# Side-chain replacements in a minibinder directed at a Janibacter PqqD family protein

The target is a PqqD family protein from Janibacter.

Target sequence: MTHWRIAPGVAWVGDAHRVALVDTRRGAQAVPMHVQAPFAALWTALGDGPVAQADLEVAAAGVVDEGEVVAFVASFVESLGGLGVVEEVTP

Starting binder sequence: SKSDEEIKKLILAAIKDLEKAIEKEKEKAKKKSGKYSDKYYFLLNHKDALELALESVSKNPKAKKEILEMIEAAYWYINN

All structures and outcomes described here are computed predictions, plausible but unverified by measurement.

## 1. Binder Leu52 and Ala53

Changing leucine 52 and alanine 53 to phenylalanine is predicted to impair binding severely. In the starting design, both lie on the binder's second helix and rest against target Val13, with Leu52 also covering target Gly14, Arg18, Val19 and Ala20. The mutant cannot be placed reliably on the target, which suggests that two aromatic rings are too bulky where the helix meets these strands. The starting design remains the incumbent, the best design so far.

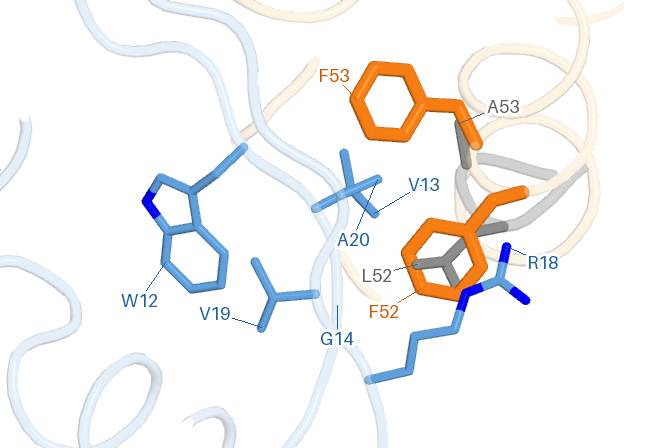
Leucine 52 and alanine 53 to phenylalanine, with old side chains in gray, new ones in orange, and target residues, including Val13 and Ala20, in blue. Each close-up shows one of several predicted models, with close polar atoms joined by dashes; some don't hold up in repeat predictions, and the text doesn't count them.

## 2. Binder Glu66 and Glu69

The mutant carrying glutamate 66 to valine and glutamate 69 to glutamine is predicted to be strongly affinity-lowering. On the third helix, Val66 packs against target Ala11, Trp12 and Val13 but cannot reproduce glutamate's hydrogen bond to the Trp12 backbone. Gln69 only grazes target Thr24, where Glu69 packs, and binder Ala53 and Ile67 lose target Val13. Either replacement could be responsible.

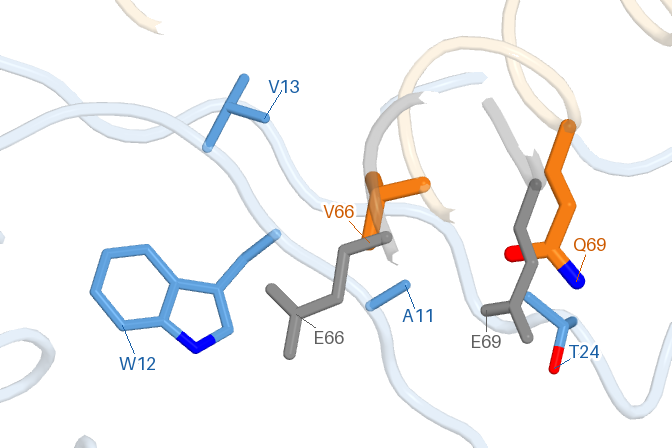
Glutamate 66 to valine and glutamate 69 to glutamine, beside target Ala11, Trp12, Val13 and Thr24.

## 3. Binder Leu52 and Glu66

Leucine 52 to asparagine, with glutamate 66 to leucine, is expected to make a far worse binder. No dependable bound arrangement emerges, so any explanation rests on the original contacts. Asparagine brings a polar amide to the largely nonpolar patch around target Val13 and Ala20, while the leucine side chain cannot hydrogen-bond to the backbone of target Trp12. Both may contribute.

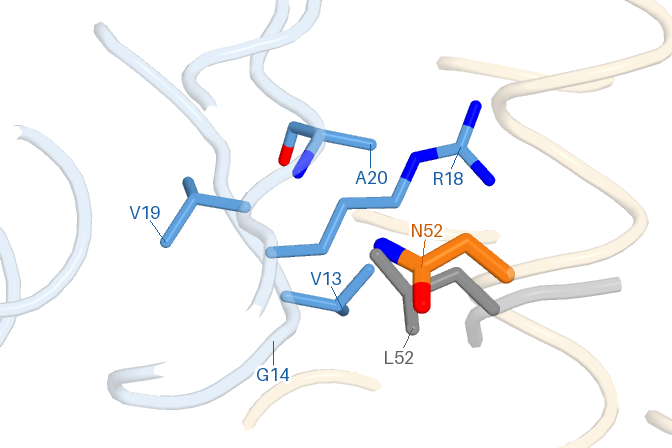
Leucine 52 to asparagine, with target Val13, Gly14, Arg18, Val19 and Ala20.

## 4. Binder Lys59

Lysine 59 to arginine amounts to a neutral change in predicted binding. The lysine, on the second helix, hardly reaches target Asp15, whereas arginine forms a salt bridge with it. The attraction may do little more than repay the cost of drawing two charges away from water. The incumbent keeps its lysine.

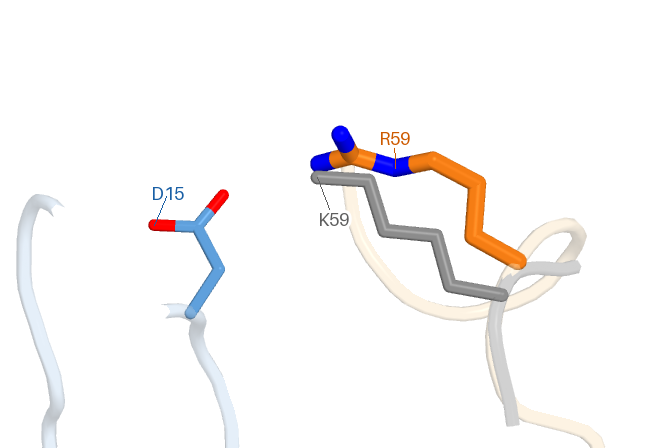
Lysine 59 to arginine, beside target Asp15.

## 5. Binder Ala53 and Glu66

With alanine 53 and glutamate 66 both changed to tyrosine, the binder's modelled hold on the target is far weaker. Large rings replace a methyl group against target Val13 and a carboxylate bonded to the backbone of target Trp12, and the binder's position becomes uncertain. Crowding at position 53 would fit both this result and mutant 1, although neither isolates it.

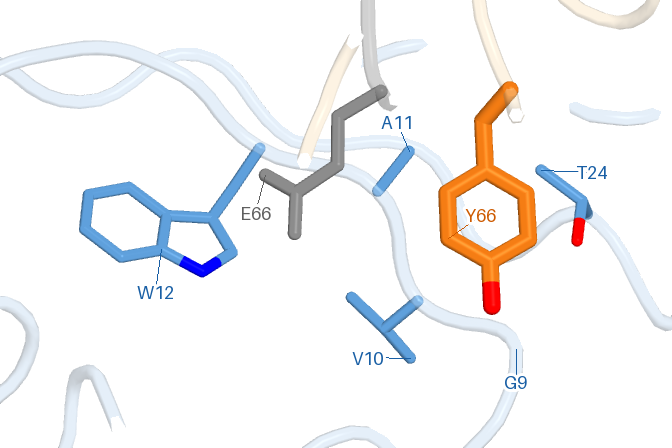
Glutamate 66 to tyrosine, near target Val10, Ala11, Trp12 and Thr24.

## 6. Binder Ser56 and Ala63

If serine 56 is changed to methionine and alanine 63 to tryptophan, the incumbent is expected to be outperformed. Ser56 only brushes target Val13 and Gly14, and Ala63 has no lasting contact. Met56 now packs on both of those target residues, while Trp63, from the third helix, lies against target Trp12 and Val13.

Binder Glu55 also gains a salt bridge to target Arg18, although binder Asn45 loses its hydrogen bonds to target Pro32 and His34, and Leu52 leaves target Gly14. Burying more of the strand under nonpolar side chains plausibly outweighs these losses. Both replacements pass into the new incumbent.

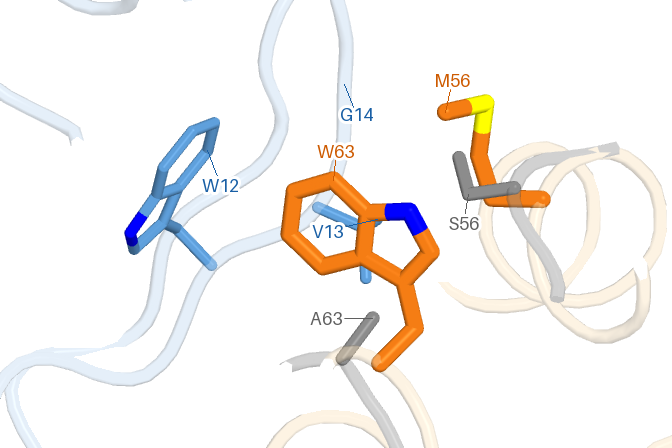
Serine 56 to methionine and alanine 63 to tryptophan, with target Trp12, Val13 and Gly14.

## 7. Binder Glu66

Glutamate 66 to proline is predicted to improve binding. The hydrogen bond to the backbone of target Trp12 gives way to packing on target Ala11. Further along the helix, binder Trp76 gains contact with target Gln29 and binder Tyr77 bonds to its backbone, while the salt bridge to target Arg18 disappears. Proline often disrupts helices but is better tolerated near their beginnings, as here, and its compact ring may let this helix settle more favorably. This mutant becomes the incumbent.

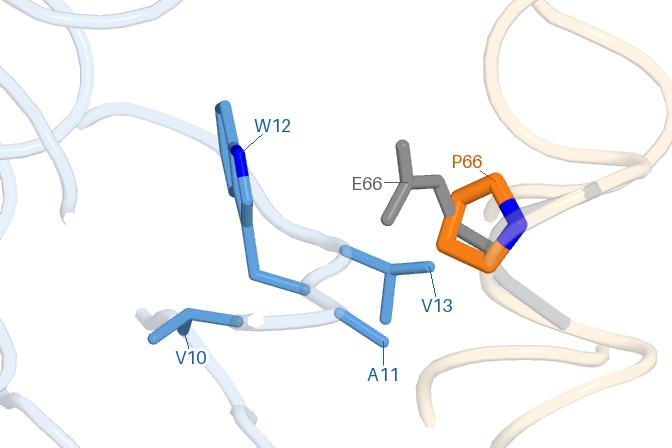
Glutamate 66 to proline, alongside target Val10 through Val13.

## 8. Binder Trp63 and Met70

The mutant combining tryptophan 63 to methionine with methionine 70 to tyrosine is classed by prediction as strongly affinity-lowering. Met63 retains contact with target Trp12 and Val13. On the same helix, Tyr70 spreads beyond methionine's partner, target Val13, to Ala11, Trp12 and Leu21. However, binder Ala49 loses target Pro32, and binder Leu52 loses target Val13 and Arg18, suggesting that the pair unseats the second helix.

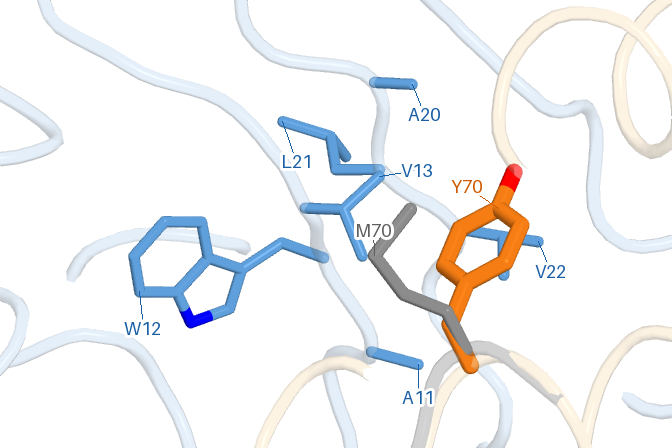
Methionine 70 to tyrosine near target Ala11, Trp12, Val13 and Leu21, with the old binder superimposed on the new pose.

## 9. Binder His46 and Pro66

Histidine 46 to methionine, with proline 66 to tyrosine, is expected to yield a worse binder. On the second helix, Met46 keeps histidine's contact with target Pro32 and adds Val22, while Tyr66 keeps target Ala11 and adds Trp12. Binder Trp63 and Tyr77 also gain contacts, but binder Ala49, Leu52 and Glu69 lose target Pro32, Ala20 and Ala11, respectively. The new packing seems to come at the expense of the existing fit.

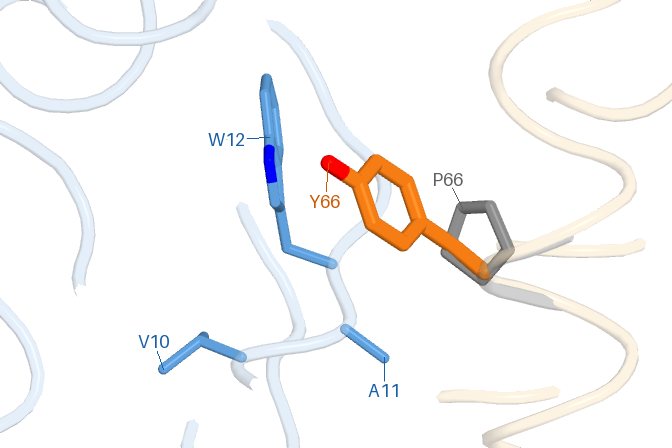
Proline 66 to tyrosine, beside target Val10, Ala11 and Trp12.

## 10. Binder Met70

On its own, methionine 70 to tyrosine is a predicted setback. Methionine packs on target Val13, whereas tyrosine also reaches target Ala11, Trp12, Ala20 and Val22 and hydrogen-bonds to the backbones of Val13 and Ala20. Yet binder Leu52 and Ile67 both lose target Val13, so the rigid ring may gain its contacts by displacing its neighbors. The penalty is smaller than in mutant 8, which hints that Trp63 is worth keeping.

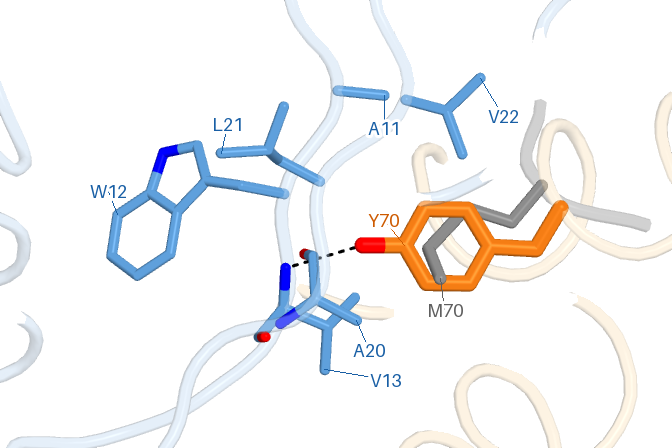
Methionine 70 to tyrosine, among target Ala11 through Val13 and Ala20 through Val22.

## 11. Binder Met56

In the methionine 56 to isoleucine mutant, the computed hold on the target is weaker. Isoleucine keeps target Val13 but loses Gly14, and new contacts from binder Glu55 to target Arg18 and binder Met70 to target Val22 do not compensate. Since both side chains are nonpolar, the difference likely lies in shape: flexible methionine can extend along the strand further than the shorter, branched isoleucine.

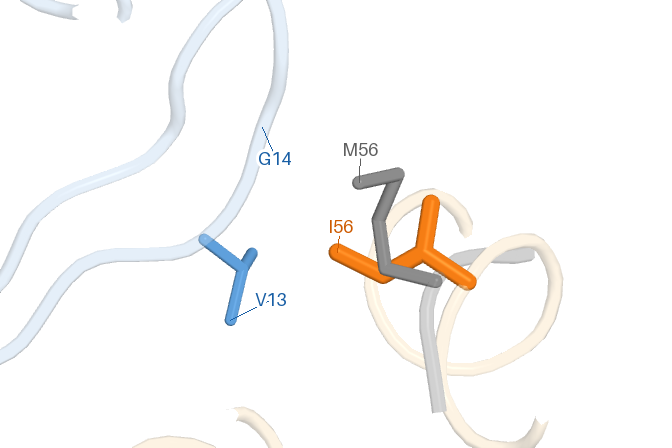
Methionine 56 to isoleucine, with target Val13 and Gly14.

## 12. Binder Pro66 and Ala73

If proline 66 is changed to leucine and alanine 73 to methionine, the incumbent is predicted to remain much the better binder. Leu66 adds target Trp12 to the Ala11 contact. Further along the third helix, Met73 packs on target Val22, Ala28 and Ala30, which alanine only skims. The sole loss is between binder Glu69 and target Ala11, so the contacts do not explain so large a decline.

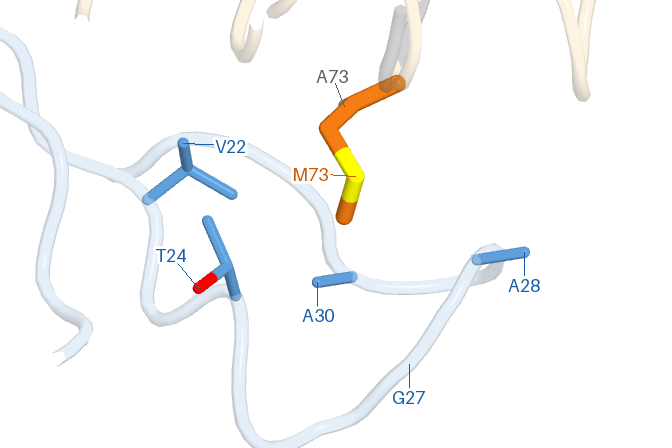
Alanine 73 to methionine, near target Val22, Ala28 and Ala30.

## 13. Binder Ala49 and Ala53

Alanine 49 to leucine, together with alanine 53 to isoleucine, greatly impairs modelled binding. These alanines sit a turn apart on the second helix, the first against target Pro32 and the second just within reach of target Val13. With both enlarged, no convincing complex is obtained. Their small size may be what allows the helix to approach the target closely.

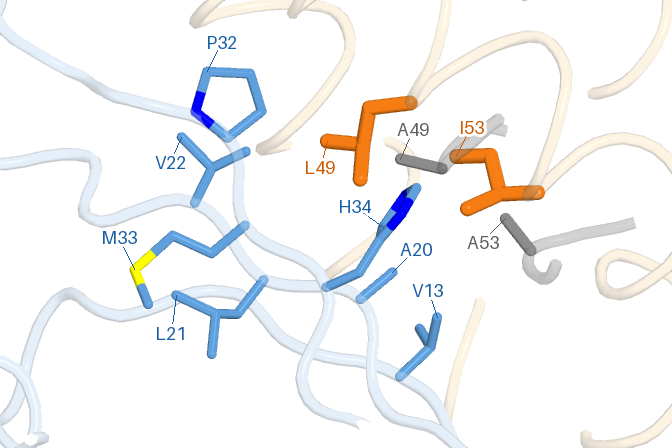
Alanine 49 to leucine and alanine 53 to isoleucine, with target Val13, Ala20, Val22 and Pro32.

## 14. Binder Phe42 and Asp48

The mutant with phenylalanine 42 to glycine and aspartate 48 to lysine is predicted to be affinity-enhancing. Both positions lie on the second helix. Gly42 largely gives up the ring's packing on target Val31, while Lys48 lies against target His34, where aspartate has only marginal contact with His34 and Arg18.

Binder Glu55 regains its salt bridge to target Arg18, and binder Trp63 and Trp76 reach target Gly14 and Gly27, respectively. Contacts with target Gln29 are lost, as is that of binder Glu69 with target Ala11. Lysine's longer chain may suit the histidine ring, but the two replacements cannot be credited separately. Both enter the new incumbent.

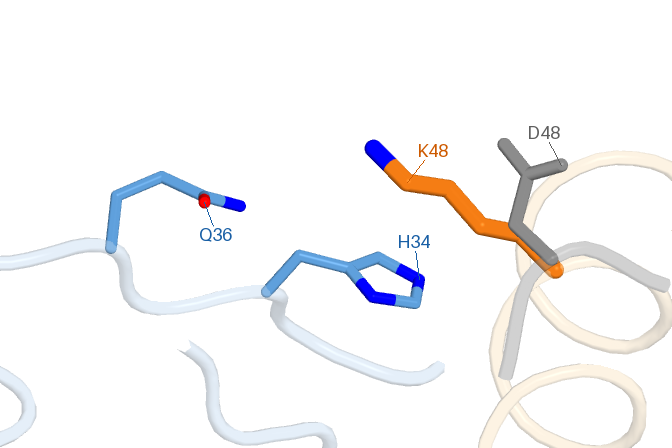
Aspartate 48 to lysine, beside target His34 and Gln36.

## 15. Binder Met56 and Trp63

Methionine 56 to serine, with tryptophan 63 to methionine, is expected to give a poorer binder. Serine scarcely reaches target Val13 and Gly14, and Met63 keeps target Trp12 and Val13 but loses Gly14. Binder Leu52 and Ala53 pick up contacts on this strand, and binder Lys62 forms a salt bridge with target Asp48, without making up the difference. As in mutant 6, broad nonpolar coverage from this pair appears valuable.

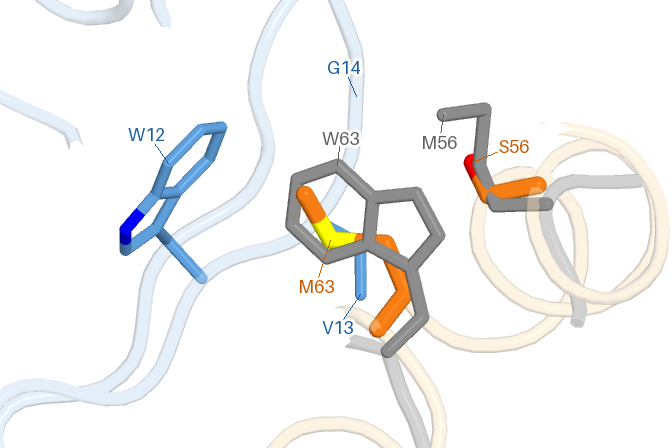
Tryptophan 63 to methionine and methionine 56 to serine, with target Trp12, Val13 and Gly14.

## 16. Binder Asn45 and Pro66

Taken together, asparagine 45 to glutamate and proline 66 to serine are a predicted neutral change. Glu45 preserves the packing on target Val31 and the backbone hydrogen bond to target His34, but trades packing on that histidine for another hydrogen bond. Ser66 exchanges packing on target Ala11 for a bond to the Trp12 backbone. These exchanges may each be even, or may cancel one another. The incumbent stands.

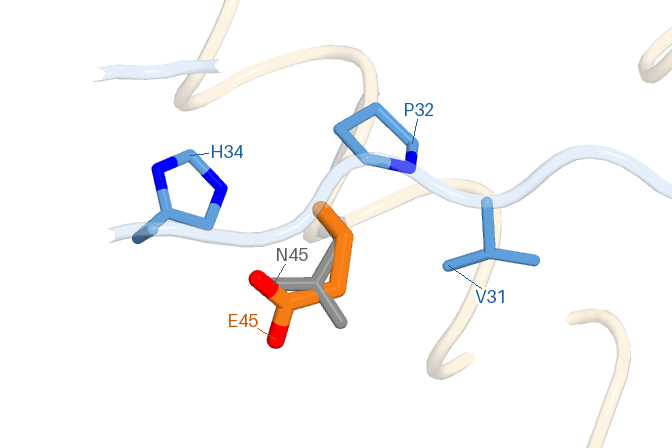
Asparagine 45 to glutamate, near target Val31, Pro32 and His34.

## 17. Binder Leu52 and Trp63

With leucine 52 to phenylalanine and tryptophan 63 to methionine, the binder's hold is expected to be weaker. Phe52 keeps leucine's partners and adds target Gly14, which position 63 gives up. At target His34, the backbone hydrogen bond from binder Asn45 and the packing of binder Lys48 are lost, although binder Lys62 again pairs with target Asp48. The ring may shift the second helix, but removing tryptophan could equally account for the result.

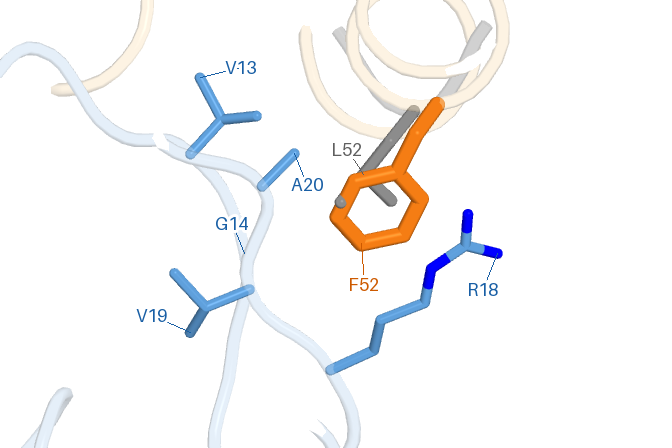
Leucine 52 to phenylalanine, with target Val13, Gly14 and Arg18 through Ala20.

## 18. Binder Ala53

If alanine 53 is changed to glycine, the incumbent is expected to be roughly matched as a binder. Either residue makes only glancing contact with target Val13. Binder Pro66 and Glu69 gain target Val13 and Ala11, respectively, while binder Leu52 loses target Ala20 and Met56 loses target Val13. The methyl group seems dispensable, consistent with a position that chiefly needs to stay small. Alanine is retained.

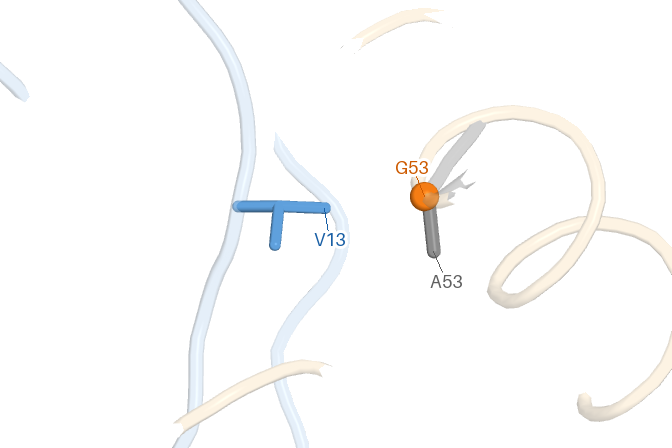
Alanine 53 to glycine, beside target Val13.

## 19. Binder Ala49 and Glu55

Alanine 49 to isoleucine, with glutamate 55 to aspartate, is predicted to impair binding sharply. Ile49 adds target Ala20 and Val22 to the Pro32 contact, while the shorter Asp55 loses the salt bridge to target Arg18. The third helix gains some packing, but binder Asn45 loses target Val31 and its bond to His34, and binder His46 loses its bond to the backbone of target Ala30. Bulk at position 49 may lift this part of the helix, in keeping with mutant 13, though the aspartate may also contribute.

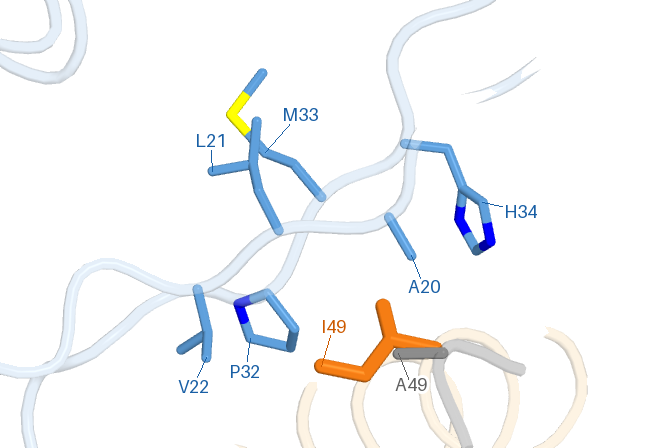
Alanine 49 to isoleucine, among target Ala20, Val22, Pro32 and His34.

## The resulting design and the target's preferences

The best design overall is mutant 14, which is predicted to bind far better than the start. It carries phenylalanine 42 to glycine, aspartate 48 to lysine, serine 56 to methionine, alanine 63 to tryptophan and glutamate 66 to proline, and its interface is modelled with confidence.

Final binder sequence: SKSDEEIKKLILAAIKDLEKAIEKEKEKAKKKSGKYSDKYYGLLNHKKALELALEMVSKNPKWKKPILEMIEAAYWYINN

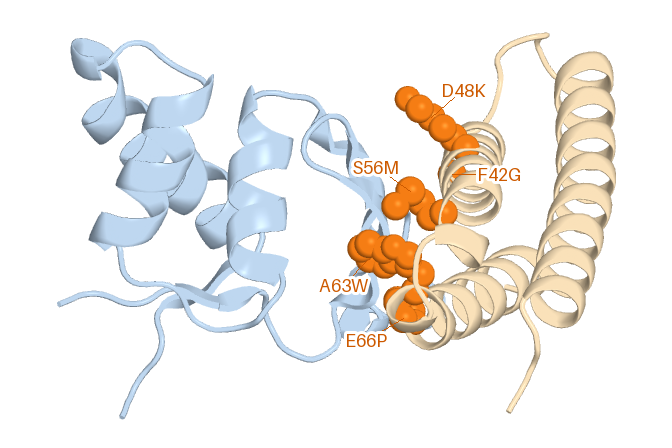
The final complex, with the target in pale blue, the binder in pale orange, and side chains that differ from the start as orange spheres.

The predictions favor a nonpolar cluster around target Val13, formed by binder Leu52, Met56, Trp63, Ile67 and Met70. The preferred residues are leucine at 52, long and flexible methionines at 56 and 70, and a broad aromatic ring at 63. At binder position 66, compact proline against target Ala11 is favored over glutamate, and serine is tolerated when paired with Glu45.

Beside this cluster, binder Asn45, His46, Lys48 and Ala49 meet the target between Ala30 and His34 through packing and hydrogen bonds, with Lys48 favored in company with Gly42. Binder Trp76, Tyr77 and Asn80 cover the target loop from Gly27 to Val31. Binder Glu55 pairs with target Arg18, although salt bridges are a poor guide to outcome in this series.

The predictions disfavor tyrosine at binder position 70 and isoleucine at 56. On the evidence of paired replacements only, they also disfavor enlarging the alanines at 49, 53 and 73, replacing Leu52 or Trp63, and placing valine, leucine or tyrosine at 66. Added bulk appears most useful where it covers the target's Trp12 to Gly14 strand while leaving both helices closely seated.